The target was a lysozyme inhibitor LprI-like N-terminal domain-containing protein from Vibrio ezurae, possibly represented here by a single domain. Its binding site was largely helical and rich in charged and polar side chains.

Target sequence: MGMNDCYAKEYQSWDSELNRAYNALGGSNNEGLKIAQRDWIRFRDSQLNYLKAEFDNRQGTKWILEYDVLRNRLIKEQVERLQIIYHTDN

Starting antibody Fv: VH: QVQLLESGAVLARPGTSVKISCKASGFTITDYAMHWVKQRPGQGLEWIGGNEPDDGDPMYDPKFQGRVTITADTSTSTVFMELSSLRSEDTAVYYCARPYFHSFAYWGQGTLVTVSS VL: DIQMTQSPSSLSASVGDRVTITCKASQDLKGDLSWYQQKPEKAPKSLIYYSDLLADGVPSRFSGSGSGTDYTLTISSLQPEDFATYYCLQLRVLPSTFGGGTKVEIK

Modelled complex:
């Protein structure tokens, strides 16, 4: 199993957790949450695009692994943030 | 890695039923709503319906209400769409789709259903 | 039901052209609109979601904008692989509805 494949599987696992937490907080019926989640997606993309731009002209593939690590960290942190909110209300 | 694989093309007669499948891999199907979209030859896209996460009640476009049933089998990670009382205008490609933040990010390859008399 | 009016229904353009496609909803979508690209005999591909968020793997020449009832997909410099049919979708109010599509053809 390649390192990229492991990171991709981890991301999908976090995405399932994120979707579950999002829906537990009301999902599409919660307008404030929709705005917050959209802003997080924009933040995630900005962070990843910045990393890519800083290292795009480098030889080798090391930055690709760092990209995957950051990507997983960003989604994990958002899952944890929504879980904190959920536990505070319950 | 998220993949949606639909069942093969179907040739059916008017008045009969068809049941097509959408096998999901790379995610847990109970964590996402699963939707079905119709496209007649040379025509645009039309939403049929979708189920809710955690086996909630399906929602259907009124044009299909009473003729369509969307179900899932979590043990095989498969979503089904059954369309009954087939008519010639049901000849179409049928796509399954998984949402990502209020859009359909992942699509099956499509299943051609041909209804001929 | 929300009606989605997409304009134009077709257009002809050359490689390098700036292409603009519009989608008008019968109700305020509050930005909850997505765009898809479809090539013949292929499944649709997500381009833009929530009016202006770029889907994964989509080139930066694609962008979305708009609010309320009026939304726009822009291709800043058309490439050979961009000749396709484009659809908008609202998934805010059930039944979910697509626009009628815009076919972008080579001139």
């Amino acid at each position: 199993m390649g390192m990229n494949d492991c990171y991709a599987k981890e991301y999908q696992s976090w995405d399932s957790e994120l979707n579950r937490a999002y829906n537990a907080l009301g999902g599409s019926n919660n307008e404030g949450l929709k705005i917050a989640q959209r802003d997080w997606i924009r933040f995630r993309d900005s962070q990843l695009n910045y990393l890519k731009a800083e290292f795009d002209n480098r030889q080798g593939t090391k930055w690709i692994l760092e990209y995957d690590v950051l990507r997983n960290r960003l989604i994990k942190e958002q899952v944890e943030r929504l879980q904190i909110i959920y536990h505070t209300d319950n | 890695q998220v993949q949606l694989l639909e069942s093969g093309a179907v040739l059916a007669r008017p008045g009969t039923s068809v049941k097509i499948s959408c096998k999901a891999s790379g995610f847990t199907i109970t964590d996402y709503a699963m939707h079905w979209v119709k496209q007649r030859p040379g025509q645009g896209l039309e939403w049929i319906g979708g189920n809710e996460p955690d086996d909630g009640d399906p929602m259907y476009d009124p044009k299909f209400q009473g003729r369509v049933t969307i179900t899932a089998d979590t043990s095989t990670s498969t979503v089904f769409m059954e369309l009954s009382s087939l008519r010639s205008e049901d000849t179409a490609v049928y796509y399954c789709a998984r949402p990502y933040f209020h859009s359909f990010a992942y699509w099956g390859q499509g299943t051609l259903v041909t209804v001929s008399s | 039901d929300i009606q989605m009016t997409q304009s134009p229904s077709s257009l002809s353009a050359s490689v390098g052209d700036r292409v603009t496609i519009t989608c008008k909803a019968s109700q305020d979508l509050k930005g909850d609109l997505s765009w898809y690209q479809q090539k013949p005999e292929k499944a649709p591909k997500s381009l833009i979601y929530y009016s202006d968020l770029l889907a994964d793997g989509v080139p930066s020449r694609f962008s979305g904008s708009g609010s309320g009832t009026d939304y726009t997909l822009t291709i800043s410099s058309l490439q050979p692989e961009d000749f396709a049919t484009y659809y908008c979708l609202q998934l805010r109010v059930l039944p979910s509805t697509f626009g009628g599509g815009t076919k972008v053809e080579i001139k």

Heavy- and light-chain residues carry the prefixes H: and L:, target residues carry none, and numbering runs sequentially along each chain. All structures and outcomes described here were model predictions, not experimental results.

At the outset, the heavy chain met the target around Q12, D15, N19 and R20, and CDR-H3 reached toward Y22, Q37 and I41. The light chain faced E31, K34, R38, I41 and R42. Each round edited the best design so far, and only improvements were carried forward.

With L:Y50→Q, L:L53→K and L:L54→N in place, the first variant was predicted to bind far more weakly than the starting design. L:Y50 had rested against R38 and L:L53 against R38, I41 and R42, while L:L54 only grazed D45. No reliable pose emerged. Losing nonpolar surface and putting a lysine beside arginines could both have hurt, but the edits were not separated.

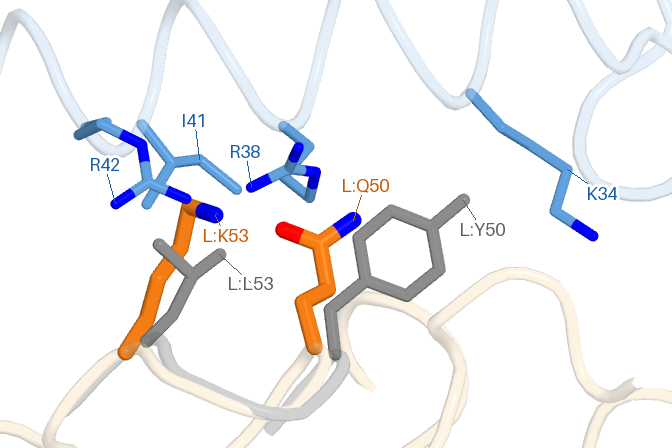
L:L53→K and L:Y50→Q laid onto the earlier pose near K34, R38, I41 and R42, with old side chains gray, new ones orange and target residues blue. Each close-up shows one of several predicted models, with close polar atoms joined by dashes; the discussion ignores those that don't recur across predictions.

The L:S51→A variant of round 2 was expected to bind about as well as the starting design and was not kept. Neither residue at this CDR-L2 position made a steady target contact, so the hydroxyl seemed dispensable.

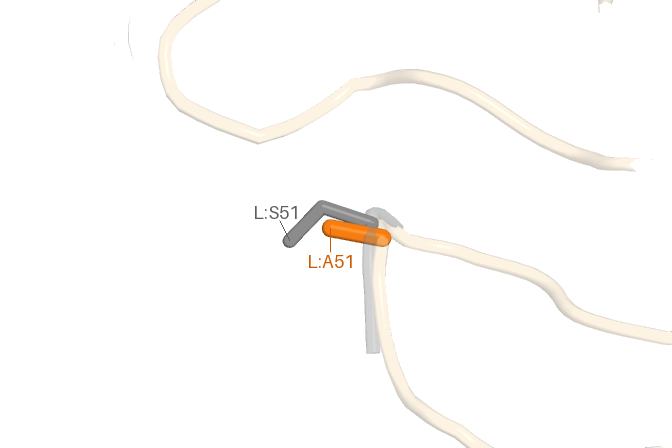
L:S51→A, with no target residue close enough to be drawn.

Round 3 assessed L:L53→I, and predicted binding was weaker. The leucine had lain against R38, I41 and R42, whereas the isoleucine variant could not be placed with confidence. Since the two residues are isomers, shape probably mattered here, with branching nearer the backbone fitting less well.

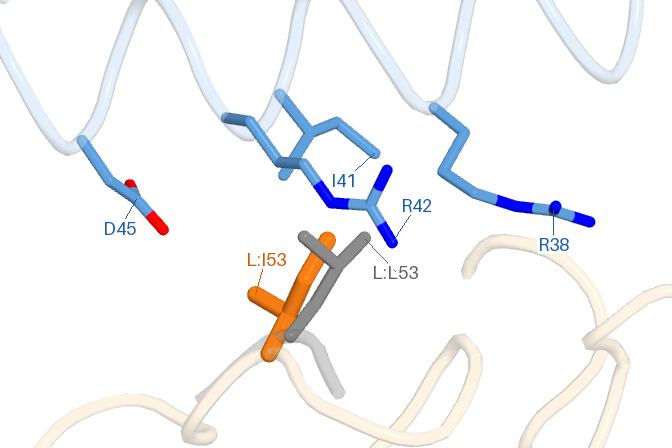
L:L53→I beside R38, I41, R42 and D45.

With H:F101→V, L:Y50→D and L:R92→K in round 4, modelled binding fell sharply. H:F101 had nestled among Y22, Q37, R38 and I41, L:Y50 had covered R38, and L:R92 had formed a salt bridge with E31. The variant lacked a dependable pose. Removing both aromatic rings was a plausible cause, though no single edit could be blamed.

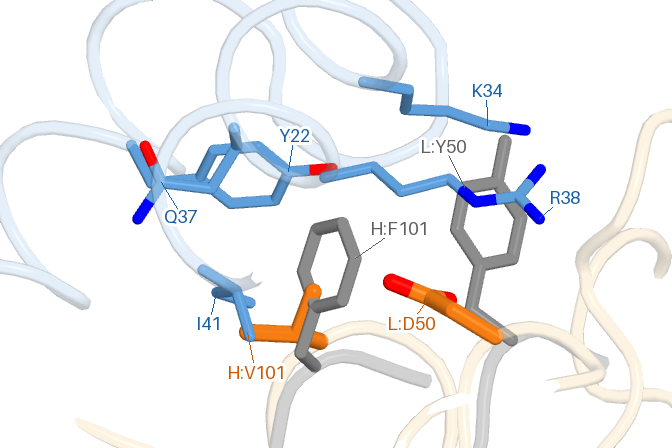
H:F101→V and L:Y50→D near Y22, K34, Q37, R38 and I41.

The round 5 variant, carrying H:G26→S, H:T28→S and H:R98→Y, was expected to bind more weakly. The two CDR-H1 residues had merely brushed Q12 and S16, whereas H:R98 had formed a salt bridge with D15. Tyrosine could not supply that charge, which made it the likeliest culprit, although the new pose was too uncertain to interpret.

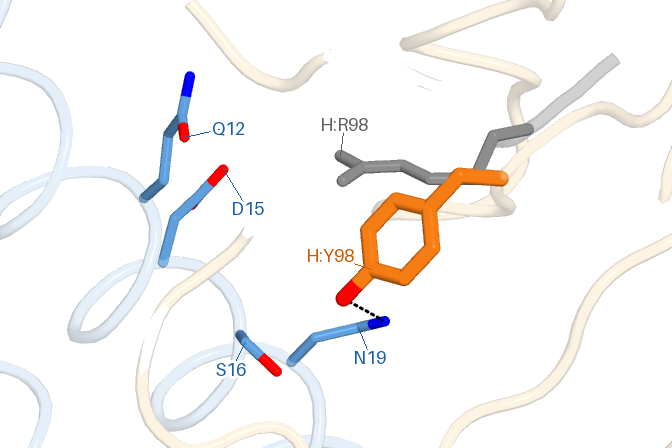
H:R98→Y near Q12, D15, S16 and N19.

Round 6 assessed L:D32→E, and predicted binding was stronger, so the edit was retained. The glutamate in CDR-L1 kept the salt bridge to K34 and also packed against that lysine. Its extra reach may have offset both a closer approach to the like-charged E31 and the loss of a hydrogen bond from H:Y32 to the D15 backbone.

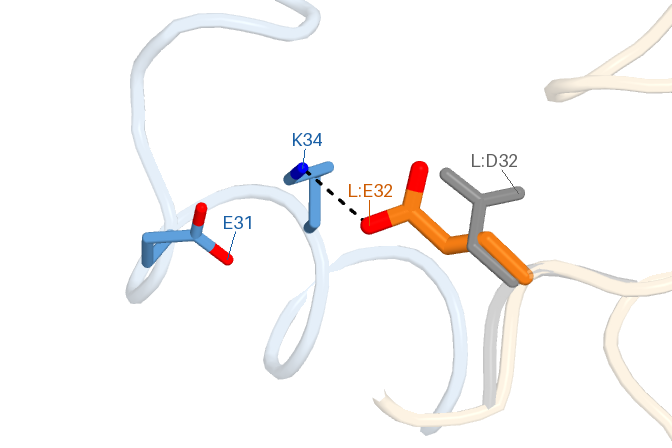
L:D32→E beside E31 and K34.

With H:Y32→F and H:Y100→Q, the round 7 binder was predicted to underperform the best design so far. H:Y32 had hydrogen-bonded to Q12, D15 and the S16 backbone, but phenylalanine only leaned on S16 and N19. The glutamine exchanged the old tyrosine's hydrogen bond to R44 for one to D15. Removing the H:Y32 hydroxyl from such polar surroundings seemed the more likely liability.

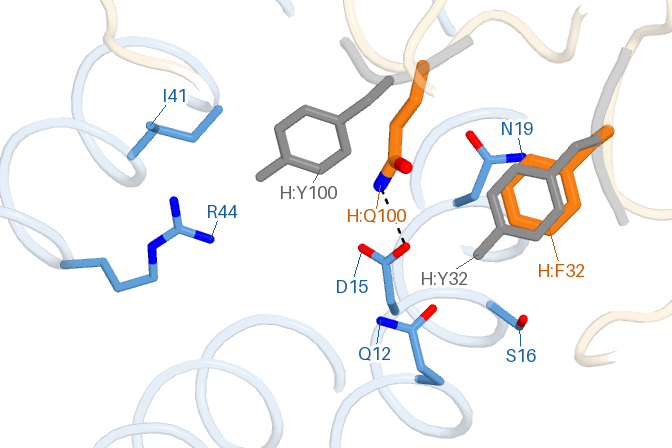
H:Y32→F and H:Y100→Q near Q12, D15, S16, N19, I41 and R44.

The H:F101→L and L:L53→V variant of round 8 was expected to bind much more weakly. The original residues had met I41 from CDR-H3 and CDR-L2, with the phenylalanine also touching Y22, Q37 and R38. Both replacements were hydrophobic but smaller, and no trustworthy pose resulted, suggesting that this patch needed size and shape as well as nonpolar character.

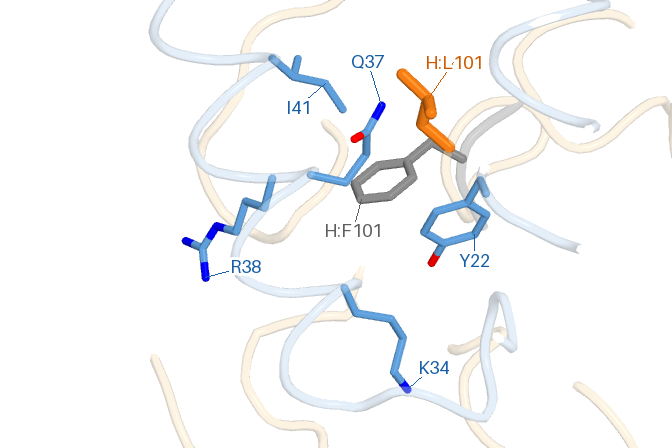
H:F101→L among Y22, K34, Q37, R38 and I41.

Round 9 assessed H:T28→S with H:P99→V, and computed binding was stronger, so both were kept. Neither position held a steady target contact before or after. Elsewhere, H:Y32 regained its hydrogen bond to the D15 backbone and packed against that residue, while H:Y100 lost its bond to R44. Replacing proline might have let CDR-H3 settle differently, but direct contacts did not explain the gain.

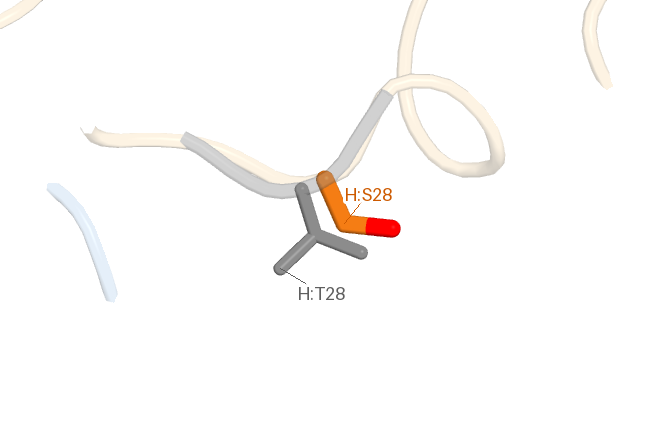
H:T28→S, with no target residue near enough to be shown.

With H:F101→Y alone in round 10, predicted binding weakened. The ring stayed against Y22, Q37 and I41 and gained a hydrogen bond to Q37, but lost contact with R38. H:Y100 also acquired a bond to D15. On this background, the added hydrogen bonds apparently did not repay the altered packing.

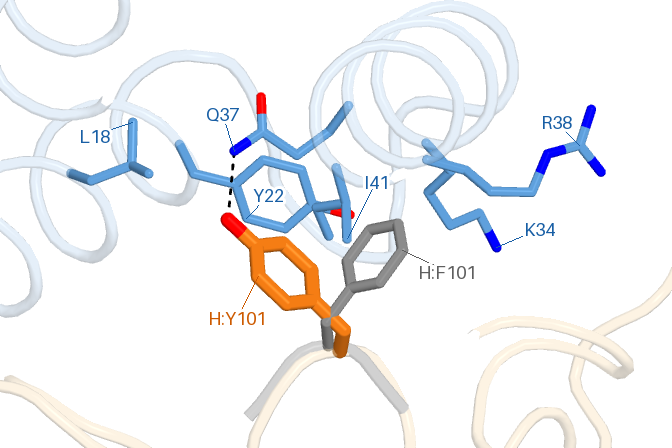
H:F101→Y among L18, Y22, K34, Q37, R38 and I41.

The round 11 variant, combining H:D54→V, H:Y100→Q and H:F101→Y, was expected to bind more strongly and became the best design so far. Whereas H:Y100 had only skimmed D15, the glutamine hydrogen-bonded to D15 and N19, a role suited to its amide. H:Y101 again bonded to Q37, and H:V54 in CDR-H2 gave up a faint contact with N23. L:Y50 gained packing on I41, while H:H102 lost its bond to Y22. Because H:F101→Y had fared worse alone, the benefit presumably came from its companions or from the combination.

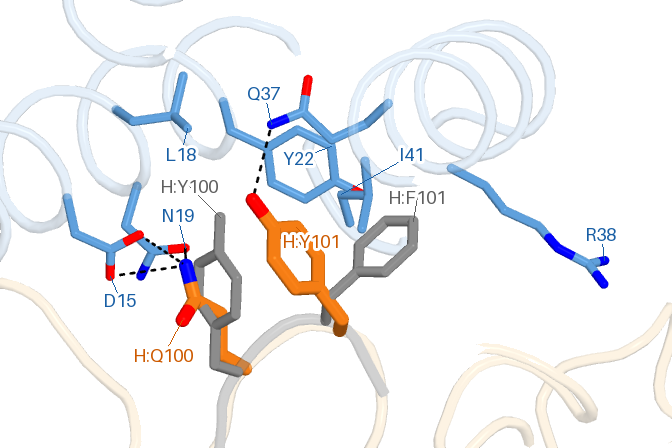
H:F101→Y and H:Y100→Q near D15, L18, N19, Y22, Q37, R38 and I41.

Round 12 assessed L:Y50→L, L:L53→F and L:R92→Y, and modelled binding was weaker. Leucine at L:50 still touched R38 but lost the backbone hydrogen bond to it and the contact with I41. Phenylalanine added R38 to the contacts of L:53, while tyrosine at L:92 forfeited the salt bridge to E31. The losses seemingly outweighed the wider reach of the phenylalanine.

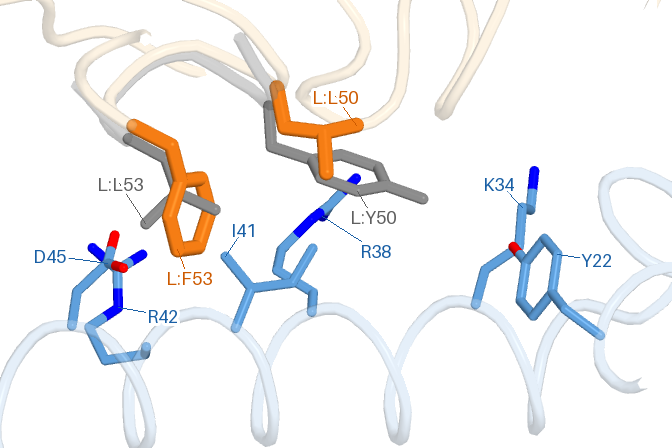
L:L53→F and L:Y50→L near Y22, K34, R38, I41, R42 and D45.

With H:Y32→F and L:E32→D, the round 13 binder was predicted to fall short of the best design so far. The aspartate preserved both the salt bridge and the packing with K34. The phenylalanine, however, again lost the tyrosine's hydrogen bonds to Q12, D15 and S16, and the nearby bonds from H:R98 to Q12 and H:Q100 to N19 disappeared. This pointed to H:Y32 as an anchor of the polar network.

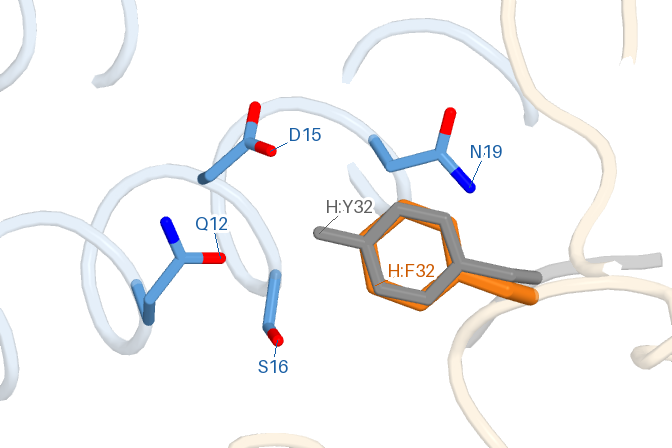
H:Y32→F beside Q12, D15, S16 and N19.

The L:D52→L and L:L53→E variant of round 14 was expected to bind far more weakly. L:D52 had formed salt bridges with R38 and R42, whereas leucine hardly reached R42. The new glutamate kept the I41 contact and paired with R42, but sat near the like-charged D45. Moving the acid along by one position thus seemed a poor substitute for the original arrangement.

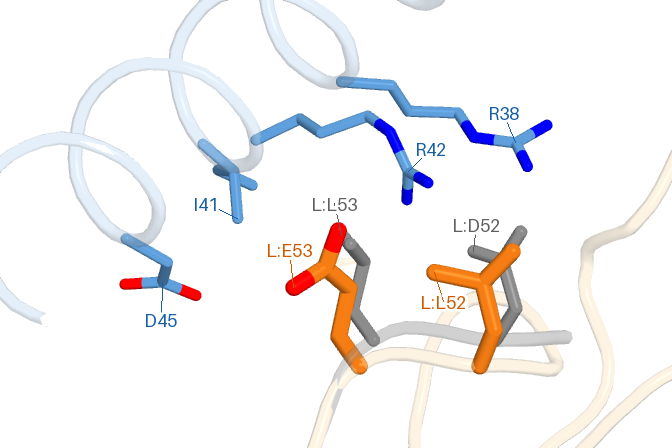
L:L53→E and L:D52→L near R38, I41, R42 and D45.

Round 15 assessed H:P58→L with H:H102→A, and predicted binding was stronger, so both were carried forward. Position H:58 in CDR-H2 made no steady target contact in either form, and alanine gave up the histidine's packing against S28 and K34. These contacts did not account for the improvement. Relief of crowding or a change in loop shape was possible, but neither edit was tested alone.

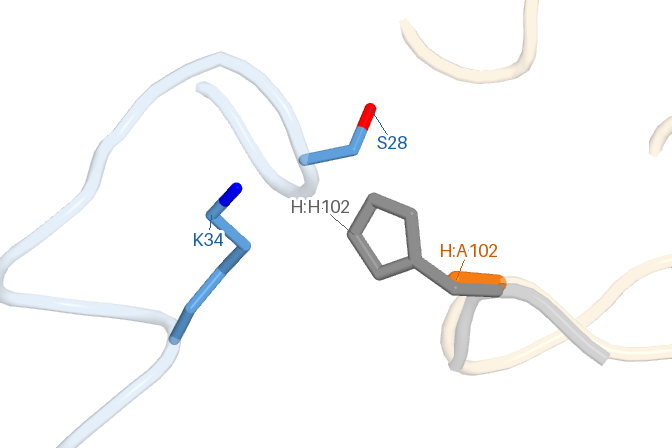
H:H102→A near S28 and K34.

With L:E32→D in round 16, the binder was predicted to match the best design so far, and the glutamate stayed. Aspartate kept the salt bridge to K34, lost the packing against it and no longer crowded E31. L:Y50 gained hydrogen bonds to Y22 and S28, while H:Q100 lost its bond to N19. The advantage of glutamate in round 6 therefore seemed to depend on context, and H:Y32→F became the stronger suspect for round 13.

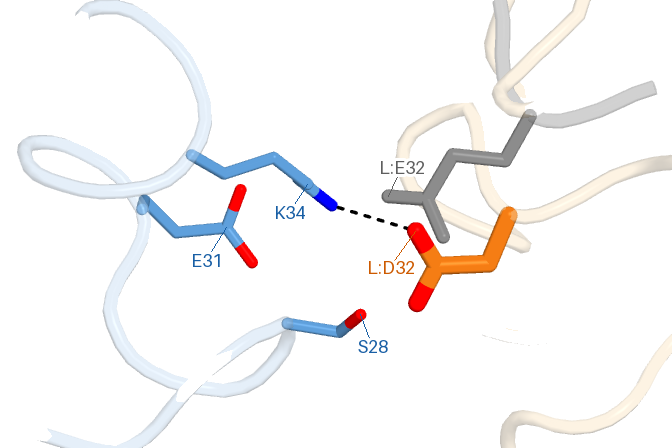
L:E32→D near S28, E31 and K34.

The round 17 variant, carrying L:E32→D, L:L53→Y and L:R92→L, was expected to bind much more weakly. The acid switched partners from K34 to R38, and the tyrosine added hydrogen bonds to D45 and the I41 backbone. Leucine at L:92 lay against E31, K34 and I35 but could not maintain the salt bridge to E31, and L:D56 lost its pairing with R71. As L:E32→D alone had been neutral, the other edits or the combination probably disturbed the charge pairing.

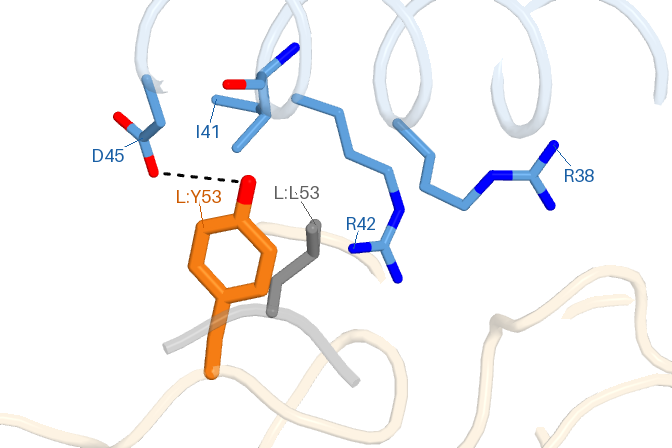
L:L53→Y beside R38, I41, R42 and D45.

Round 18 assessed H:F27→V with H:D31→E, and computed binding was weaker. The glutamate reproduced the aspartate's contacts, including the salt bridge to R20, and H:F27 had touched Q12 and S16 only lightly. The losses lay elsewhere, in the packing of H:Y32 on D15 and the bonds from H:R98 to Q12 and H:Q100 to N19. An indirect shift in CDR-H1 may have loosened this network.

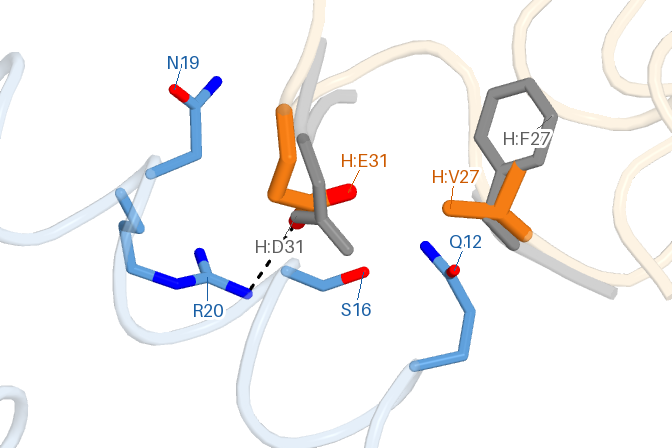
H:D31→E and H:F27→V near Q12, S16, N19 and R20.

The best design overall came from round 15 and carried H:T28→S, H:D54→V, H:P58→L, H:P99→V, H:Y100→Q, H:F101→Y, H:H102→A and L:D32→E. It was predicted to bind far better than the starting design, with a confidently modelled interface.

Final sequence: VH: QVQLLESGAVLARPGTSVKISCKASGFSITDYAMHWVKQRPGQGLEWIGGNEPVDGDLMYDPKFQGRVTITADTSTSTVFMELSSLRSEDTAVYYCARVQYASFAYWGQGTLVTVSS VL: DIQMTQSPSSLSASVGDRVTITCKASQDLKGELSWYQQKPEKAPKSLIYYSDLLADGVPSRFSGSGSGTDYTLTISSLQPEDFATYYCLQLRVLPSTFGGGTKVEIK

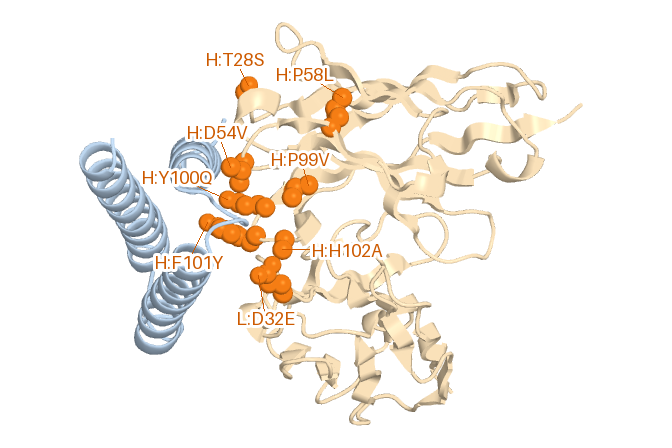
The whole final complex, with the target pale blue, the binder pale orange and side chains differing from the start as orange spheres.

Taken together, the predictions favored hydrogen-bonding side chains opposite Q12, D15 and N19, supplied by tyrosine at H:32, arginine at H:98 and glutamine at H:100. The patch around Y22, Q37 and I41 was best served by an aromatic ring at H:101, with tyrosine succeeding only alongside other edits. Beside it, L:Y49, L:Y50 and L:L53 covered I41, and every variant that replaced the leucine fared worse. The favored designs also matched the surrounding charges, with H:D31 at R20, either acid at L:32 facing K34, L:D52 at R38 and R42, L:D56 at R71 and L:R92 at E31. Alanine sufficed at H:102.

The predictions argued against shrinking the side chains around I41, removing the H:Y32 hydroxyl, or trading established salt bridges for extra packing, although most of this evidence came from combined edits.